Engineer: The surface this antibody Fv covers is a stretch of beta sheet, with its neighbouring helices and loops, on CRISPR-associated endoribonuclease Cas2 1.

The target sequence is: MTVKHLIVCYDVEKTKDRNKVIKVLEYYGLIRVQYSVFMGSLTETRLHQMNARIKREFTKPSIKILVIEVCNACMERALLVHEELPKVNRQFEVI

The starting Fv is: VH: QVQLVQSGAEVKKPGSSVKVSCKASGGNLSFYYIMWVRQAPGQGLEWMGGILALIDKTDYNQRFKGRVTITADESTSTAYMELSSLRSEDTAVYYCARNLFPLAPASLFAYWGQGTLVTVSS VL: DIVMTQTPLSLSVTPGQPASISCRSSQSLVDPQFGSLLHWYLQKPGQSPQLLIYFASNRASGVPDRFSGSGSGTDFTLKISRVEAEDVGVYYCMQSTQSPPTFGQGTKLEIK

A model of the two together, with the target as the first chain:
């Protein structure tokens, strides 16, 4: 079993389109780590499926998505400066 | 090498609280779930809860009814578990454990601390 | 909560002989990505638990190949092809499909 680690970044102006991107990333179990950045670990098969779905569903030029595979050692060396999940204005949100 | 080192044994009175520490080395603690499991004498294993420090996400076993609080200090690579309103049946060895894969949705207790005996007696 | 049931609860085995431990879950443990979210641990006397098998059949790093896991869905088996003295301890299965993760009641393995 081969597990891949990844970072997904997007730049999407329209909220409706952005929400669709977010829902796909969440469906595959990726974790939102910044407003427009998701990270997670997928099997190679599921990563291929997610990439195919992204290509198929997000064809507008205004929807910009970057998917990067990151080696485990590279991720372990990441620098985290003031990293916390961006909070929506909700009193009872659980992280 | 992944290592988890826990704080020392404690003796507590009923009604008090205990806070057990778990210092992680050999990885970036923020990317991995740190989970807490306890084992009463002669008994099996019971999951208490866990934290993913990167996004400050906590999950708790409802059997503890809000008596457990799990936190992490990323700057010291240390996770904490606090159990309040202690009862004699809380006498157990408390383990911390780290997940095998970073940012994985499934709990997979791959690396374990040495355990911390907490004894609750009158 | 998902209930995990192990059989037998106790085994006494002559060195060099095989051993087999069964684990059944009250609900399916199938996951689209990882297969079955079923894991096996060994707790040797006086030690912390150690991971043996993850996702039903994958050996953890450093685990001898005499250990193998099989099964899917709700029925799982841990096999030791030739039991050695160092294999003494309590074996637990654990599911991670739903919170809370839950353990079987344990199977104590002893040497005859």
């Amino acid at each position: 079993m081969t597990v891949k680690h990844l970072i997904v970044c997007y730049d999407v102006e329209k909220t409706k389109d952005r929400n669709k991107v977010i829902k796909v990333l969440e469906y595959y179990g990726l974790i939102r780590v910044q407003y427009s950045v998701f990270m997670g670990s997928l099997t190679e098969t599921r990563l291929h499926q997610m990439n195919a779905r992204i290509k198929r569903e997000f064809t507008k030029p205004s929807i910009k998505i970057l998917v990067i595979e990151v080696c485990n050692a590279c991720m372990e060396r990441a620098l985290l400066v003031h990293e916390e999940l961006p909070k929506v204005n909700r009193q009872f949100e659980v992280i | 090498q992944v290592q988890l080192v826990q704080s020392g044994a404690e003796v507590k009175k009923p009604g008090s609280s205990v806070k057990v520490s778990c210092k992680a080395s050999g990885g970036n603690l923020s990317f991995y779930y740190i989970m807490w499991v306890r084992q009463a004498p002669g008994q099996g294993l019971e999951w208490m809860g866990g934290i993913l420090a990167l996004i400050d996400k906590t999950d708790y076993n409802q059997r503890f009814k809000g008596r457990v609080t799990i936190t992490a200090d990323e700057s010291t690579s240390t996770a904490y578990m606090e159990l309040s309103s202690l009862r004699s049946e809380d006498t157990a060895v408390y383990y911390c454990a780290r997940n095998l894969f970073p940012l994985a949705p499934a709990s997979l207790f791959a690396y374990w601390g040495q355990g911390t005996l907490v004894t609750v007696s009158s | 909560d998902i209930v995990m049931t192990q059989t037998p609860l106790s085994l006494s085995v002559t060195p060099g002989q095989p051993a087999s431990i069964s684990c059944r879950s009250s609900q399916s443990l199938v996951d689209p990505q990882f297969g079955s979210l079923l894991h096996w641990y060994l707790q040797k006397p006086g030690q912390s638990p150690q991971l043996l098998i993850y996702f039903a059949s994958n050996r953890a790093s450093g685990v001898p190949d005499r250990f193998s896991g099989s099964g899917s869905g709700t029925d799982f088996t841990l096999k030791i092809s030739r039991v050695e003295a160092e294999d003494v301890g309590v074996y637990y299965c654990m599911q991670s499909t739903q919170s809370p993760p839950t353990f079987g009641q344990g199977t104590k393995l002893e040497i005859k």

Analyst: All the structures and shifts in binding here come from computation, not measurement. H: and L: mark the binder's heavy and light chains, numbered sequentially rather than by an antibody scheme, and target residues have no prefix. Each mutant is compared with the baseline, the best design so far.

Engineer: What does L:Phe55Asp do?

Analyst: That mutant is expected to be a weaker binder. In CDR-L2, the phenylalanine rests against the target's Met1, whereas the aspartate version cannot be placed reliably. A short, charged side chain is probably a poor partner for a greasy methionine.

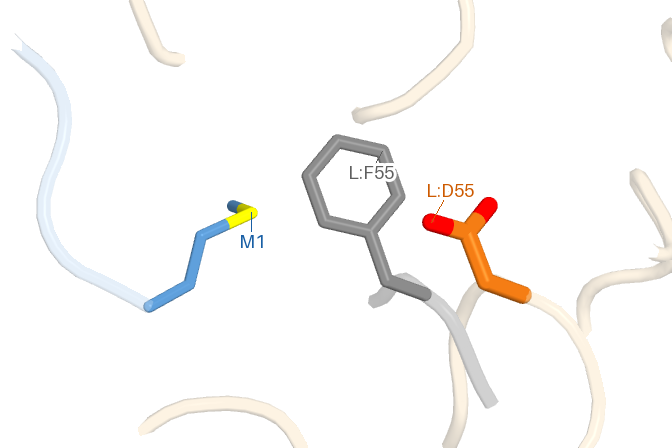
L:Phe55Asp beside Met1, with the old side chain in gray, the new one in orange and the target in blue. Throughout, dashed lines are the polar contacts of just the one model drawn; the text goes by what most predictions agree on, which may be fewer bonds.

Engineer: And L:Pro32Ala, in CDR-L1?

Analyst: Predicted binding is about the same. Proline and alanine both only graze Arg46, so there seems little to gain or lose. The proline stays.

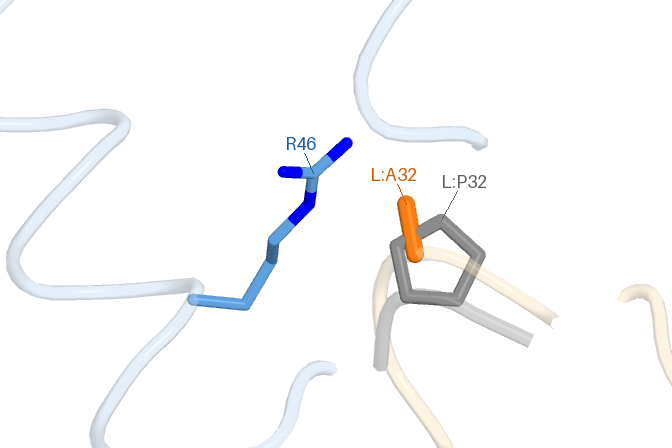
L:Pro32Ala near the target's Arg46.

Engineer: How about L:Phe34Leu in the same loop?

Analyst: A weaker binder is expected. The ring lies against Thr43, and with leucine the model settles on no dependable arrangement. Both are hydrophobic, so the ring's size or flat shape may matter.

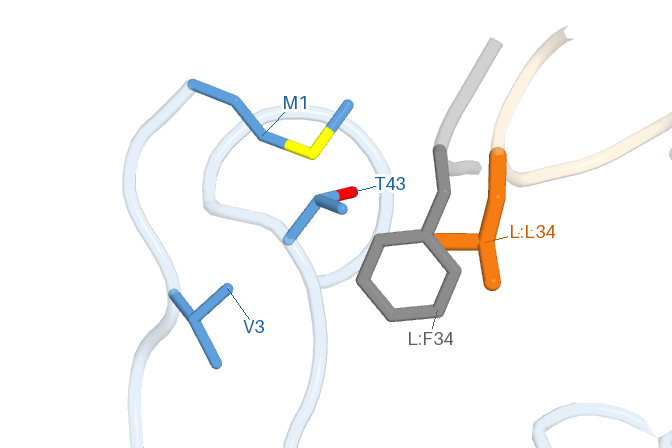
L:Phe34Leu with the target's Met1, Val3 and Thr43.

Engineer: What comes of H:Phe31Tyr, in CDR-H1?

Analyst: It should bind much like the baseline, by prediction. Phenylalanine nestles against Met39, Met75 and Ala78. Tyrosine keeps Met75, leaves Met39, meets Glu76 and hydrogen bonds to the Ala78 backbone. The binder shifts, so H:Asn28 gains a bond to the Glu76 backbone while H:Leu54 loses Val33. The polar gains appear to offset the lost packing, and the change is not kept.

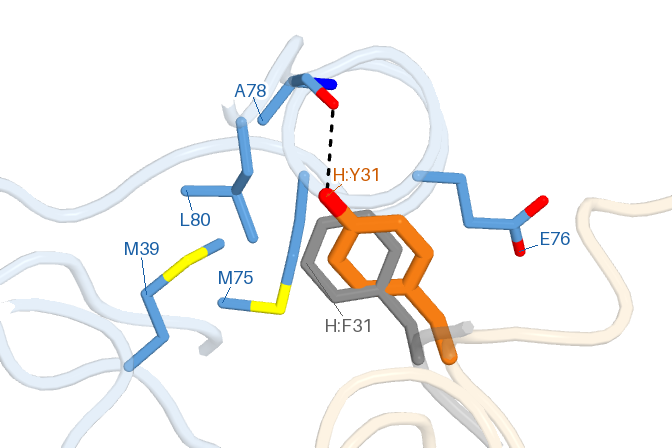
H:Phe31Tyr among the target's Met39, Met75, Glu76 and Ala78.

Engineer: And H:Leu54Trp, in CDR-H2?

Analyst: No real difference is expected. Leucine touches Val33 and Leu80, and the larger tryptophan adds Met39. But H:Phe31 loses Met39, H:Asn28 loses its backbone bond to Glu76, and H:Leu103 trades Ile31 for Val33. The bulk seems merely to redistribute contacts, so leucine stays.

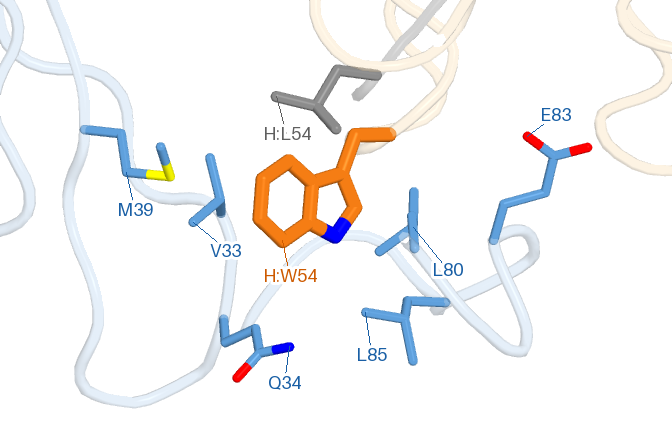
H:Leu54Trp with the target's Val33, Met39 and Leu80.

Engineer: What about L:Gln33Asn, in CDR-L1?

Analyst: This one is expected to be a stronger binder, and it becomes the baseline. Glutamine lies along Leu42, Thr43 and Arg46, bonding to the Thr43 backbone. Asparagine, one carbon shorter, instead hydrogen bonds to Arg46 and the Tyr28 backbone. The L:Pro32 backbone now also bonds to Arg46, and L:Asn58 reaches Met1. The shorter amide plausibly fits this polar patch better.

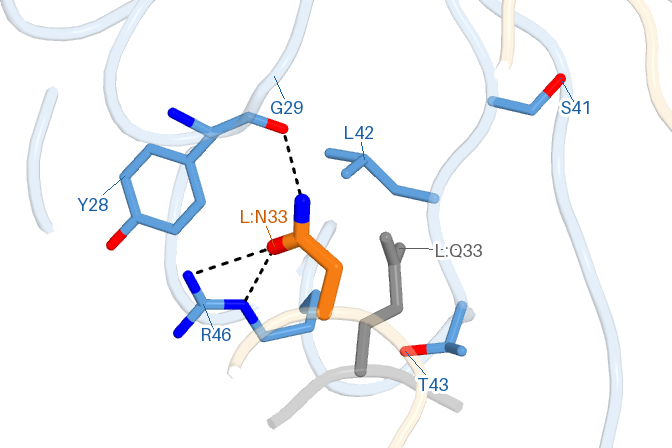
L:Gln33Asn with the target's Tyr28, Leu42, Thr43 and Arg46.

Engineer: On that baseline, how does H:Leu54His fare?

Analyst: It comes out about level in predicted binding and is set aside. Histidine covers Val33 and Leu80 as leucine does. Elsewhere, H:Asn28 gains bonds to the Met75 and Glu76 backbones and H:Arg98 forms a salt bridge with Glu76. The contacts don't explain why these bring no benefit.

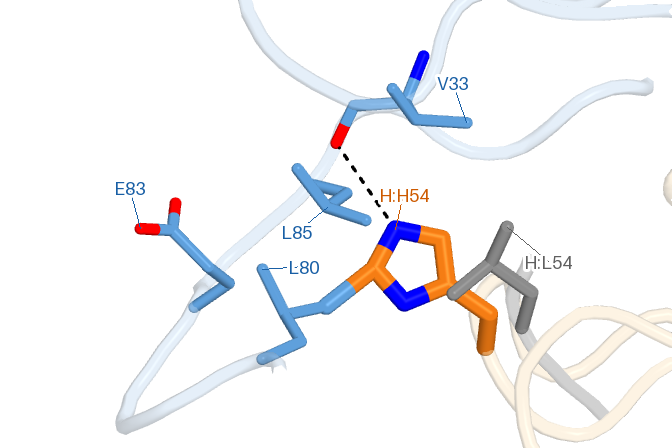
H:Leu54His beside the target's Val33 and Leu80.

Engineer: What happens with H:Phe101Glu, in CDR-H3?

Analyst: The expectation is a weaker binder. Phenylalanine sits against Val3. Glutamate keeps that contact and adds packing and a hydrogen bond with His5, while H:Leu103 loses Ile31. The new bond may not repay the cost of pulling a charged group away from water.

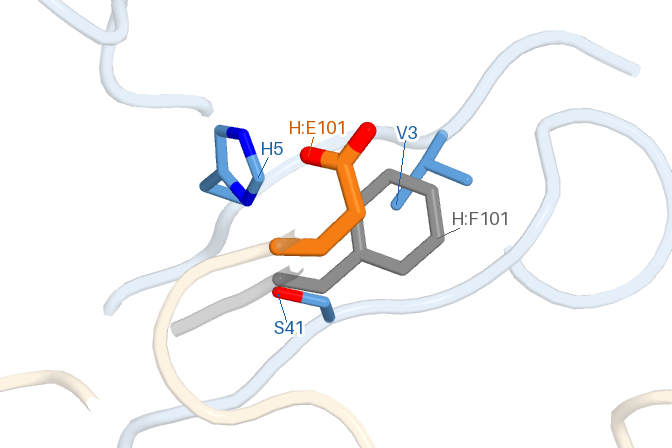
H:Phe101Glu with the target's Val3, His5 and Ser41.

Engineer: And L:Pro101Lys, in CDR-L3?

Analyst: Expected binding is essentially unchanged, so the baseline stands. Neither residue makes lasting contact with the target, which likely leaves the added charge without a partner.

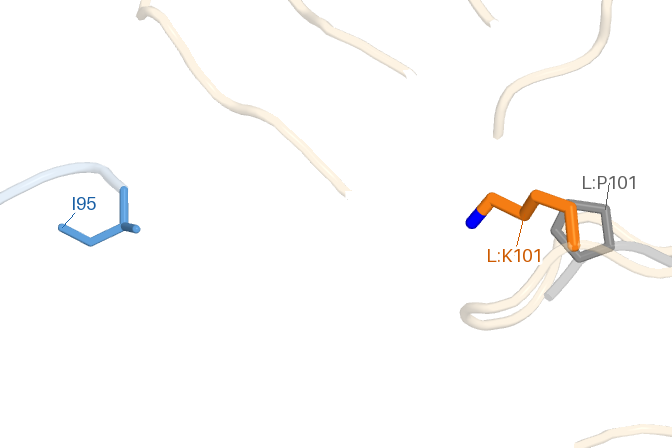
L:Pro101Lys and the target's Ile95.

Engineer: How does H:Tyr33Pro, in CDR-H1, compare?

Analyst: It gives what is expected to be a stronger binder, and is carried forward. Neither residue holds a steady contact with the target, so the effect looks indirect. H:Asn28 now leans on Glu76, H:Phe31 reaches Leu79, and H:Arg98 makes a salt bridge with Glu76. Proline restricts the backbone and may hold the loop in a helpful shape, though removing the bulky ring could also contribute.

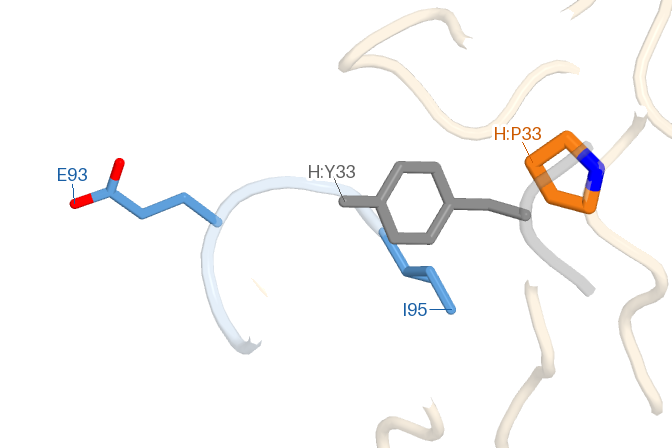
H:Tyr33Pro with the target's Glu93 and Ile95.

Engineer: What about H:Leu52Ser, in CDR-H2?

Analyst: Neither a stronger nor a weaker binder is expected. Leucine only brushes Ile31 and Val94, and serine only brushes Ile95, suggesting a peripheral position. L:Asn33 picks up Leu42, while H:Pro102 loses its backbone bond to Ser41. Leucine is retained.

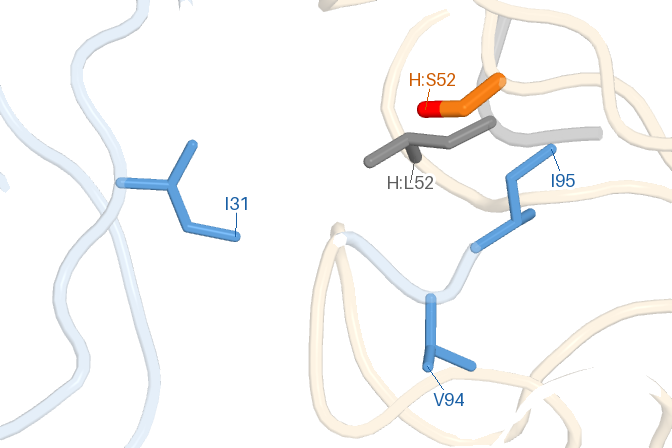
H:Leu52Ser near the target's Ile31, Val94 and Ile95.

Engineer: Suppose H:Gly27Arg and H:Arg98His come together?

Analyst: That mutant is expected to be a far weaker binder. In CDR-H1, glycine hardly reaches Glu76, while the new arginine lies against it and forms a salt bridge. In CDR-H3, histidine gives up the existing bridge and has no stable target contact. H:Tyr32 also loses its packing against Glu76 and H:Phe31 loses Leu79, although L:Asn33 gains Leu42. One salt bridge apparently cannot simply replace another, but neither change can be blamed alone.

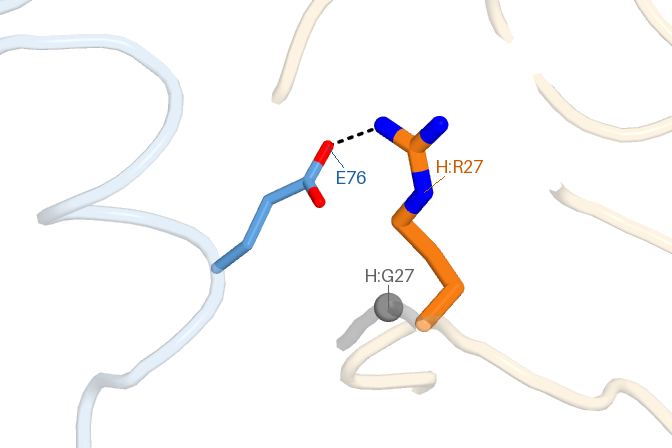
H:Gly27Arg beside the target's Glu76.

Engineer: And H:Leu54Val together with H:Ala104Val?

Analyst: A stronger binder is expected, and both changes join the baseline. The smaller H:Val54 keeps Leu80 but releases Val33, which H:Ile55 takes up. In CDR-H3, alanine only skims Val94, whereas H:Val104 presses against Ser41. The pair may fit the sheet more snugly, but no mutant separates their contributions.

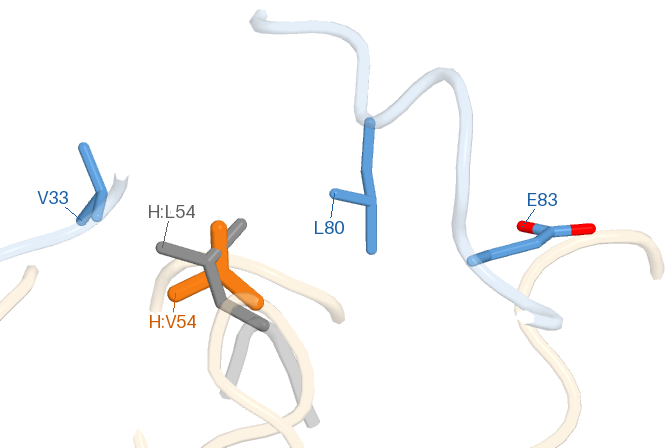
H:Leu54Val with the target's Val33, Leu80 and Glu83.

Engineer: What of H:Asn28Ile with H:Gly50Leu?

Analyst: Together they are expected to make a weaker binder. In CDR-H1, asparagine hydrogen bonds to the Met75 and Ala78 backbones and, through its own backbone, to Glu76. Isoleucine has no polar side chain and only grazes that stretch. In CDR-H2, glycine is in faint contact with Ile95, and leucine finds no steady partner. H:Phe31 loses Leu79, and H:Leu103 swaps Ile31 for Gly40. The lost hydrogen bonds are a plausible cause, though the added leucine could matter too.

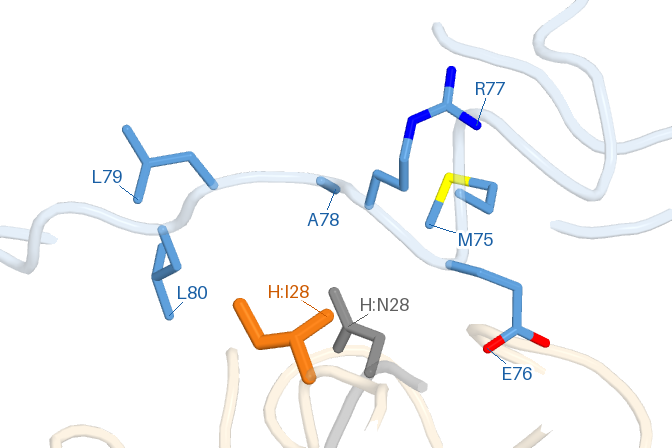
H:Asn28Ile along the target's Met75 to Leu80.

Engineer: How do H:Phe31Met and H:Tyr32Asn fare as a pair?

Analyst: The result is expected to be a much weaker binder. Methionine keeps the ring's contacts with Met39, Met75 and Ala78 but misses Leu79. Tyrosine both covers Glu76 and hydrogen bonds to it, while asparagine scarcely reaches it. H:Asn28 loses its backbone bond to Glu76, and H:Val104 loses Ser41. New contacts elsewhere with Ile95, His5 and Gly40 evidently don't compensate. The two rings probably help seat CDR-H1, in unknown shares.

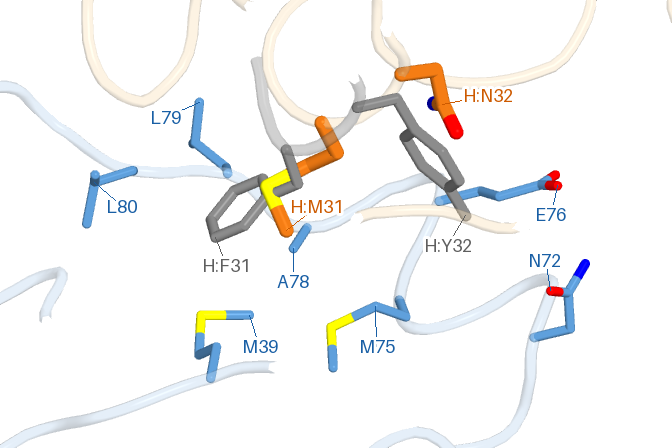
H:Phe31Met and H:Tyr32Asn with the target's Met39, Met75, Glu76, Ala78 and Leu79.

Engineer: And H:Phe109Leu, in CDR-H3?

Analyst: Predicted binding holds about steady, and the change is not adopted. Neither side chain engages the target consistently, and the only new contact is between H:Leu103 and Gly40.

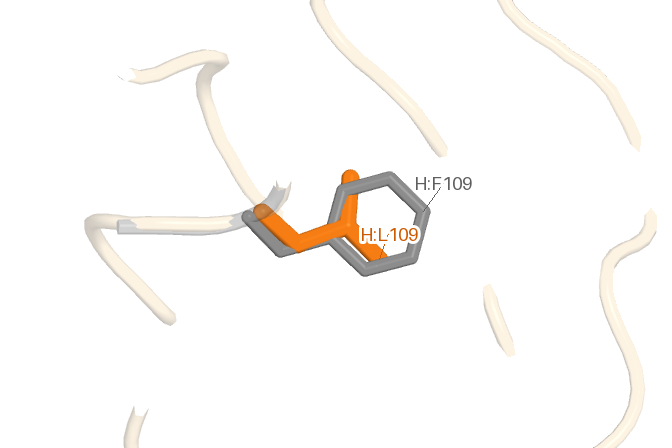
H:Phe109Leu, with no target residue close enough to draw.

Engineer: What does H:Pro102His do in that loop?

Analyst: It is expected to yield a far weaker binder. Proline fits against His5 and Met75, with its backbone bonded to Ser41. Histidine keeps both packing partners, adds Gly40, and hydrogen bonds to His5 and the Gly40 backbone. Yet the Ser41 bond goes, as does the H:Val104 contact with Ser41. That bond also disappears with H:Leu52Ser at no clear cost, so proline's compact, rigid shape may be the greater loss.

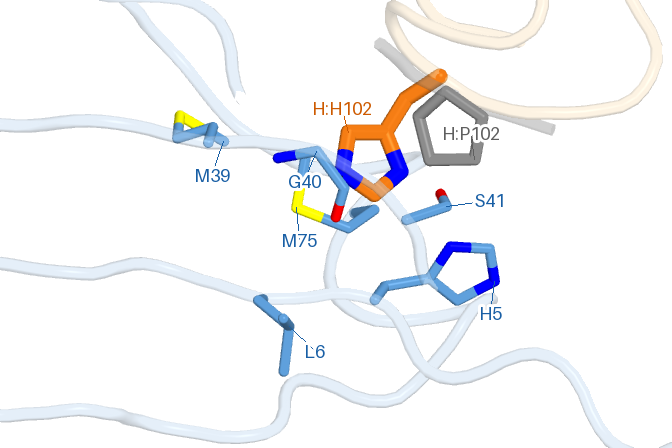
H:Pro102His with the target's His5, Gly40, Ser41 and Met75.

Engineer: Which design is best overall?

Analyst: The one carrying L:Gln33Asn, H:Tyr33Pro, H:Leu54Val and H:Ala104Val. It is expected to be a far stronger binder than the start, with moderate confidence in its modelled interface.

Its sequence is: VH: QVQLVQSGAEVKKPGSSVKVSCKASGGNLSFYPIMWVRQAPGQGLEWMGGILAVIDKTDYNQRFKGRVTITADESTSTAYMELSSLRSEDTAVYYCARNLFPLVPASLFAYWGQGTLVTVSS VL: DIVMTQTPLSLSVTPGQPASISCRSSQSLVDPNFGSLLHWYLQKPGQSPQLLIYFASNRASGVPDRFSGSGSGTDFTLKISRVEAEDVGVYYCMQSTQSPPTFGQGTKLEIK

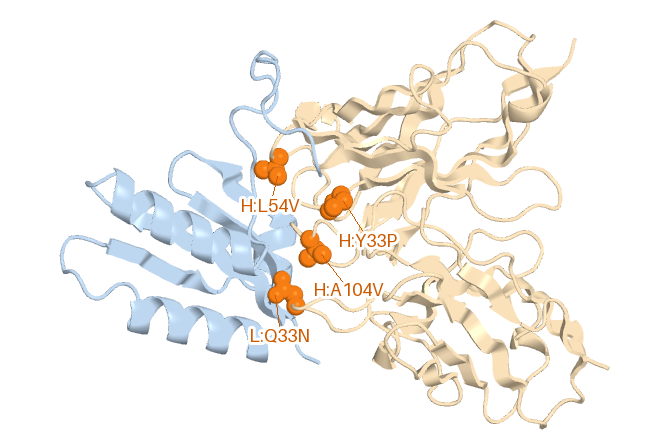
The whole final complex, with the target in pale blue, the binder in pale orange and side chains that differ from the start as orange spheres.

Engineer: So what does this target want from a binder?

Analyst: The predictions favor hydrophobic cover over the sheet, flanked by well-placed polar groups. In CDR-H3, that means H:Phe101 on Val3, compact H:Pro102 against His5 and Met75, H:Leu103 on Ile31 and Met39, and H:Val104 on Ser41, paired with H:Val54 of CDR-H2 on Leu80. Around Met75 and Glu76, they favor aromatic rings at H:31 and H:32, the amide of H:Asn28 and the salt bridge from H:Arg98, with H:Pro33 apparently helping indirectly. On the light chain, they favor the short amide of L:Asn33 by Tyr28 and Arg46, and the rings of L:Phe34 and L:Phe55 by Thr43 and Met1.

H:54 accepts several side chains, and the changes at H:52, H:109, L:32 and L:101 make little difference. The predictions argue against acidic residues at H:101 or L:55, replacing the contacting rings with non-aromatic side chains, disturbing the network around Glu76, and trading H:Pro102 for a larger residue just because it offers more hydrogen bonds.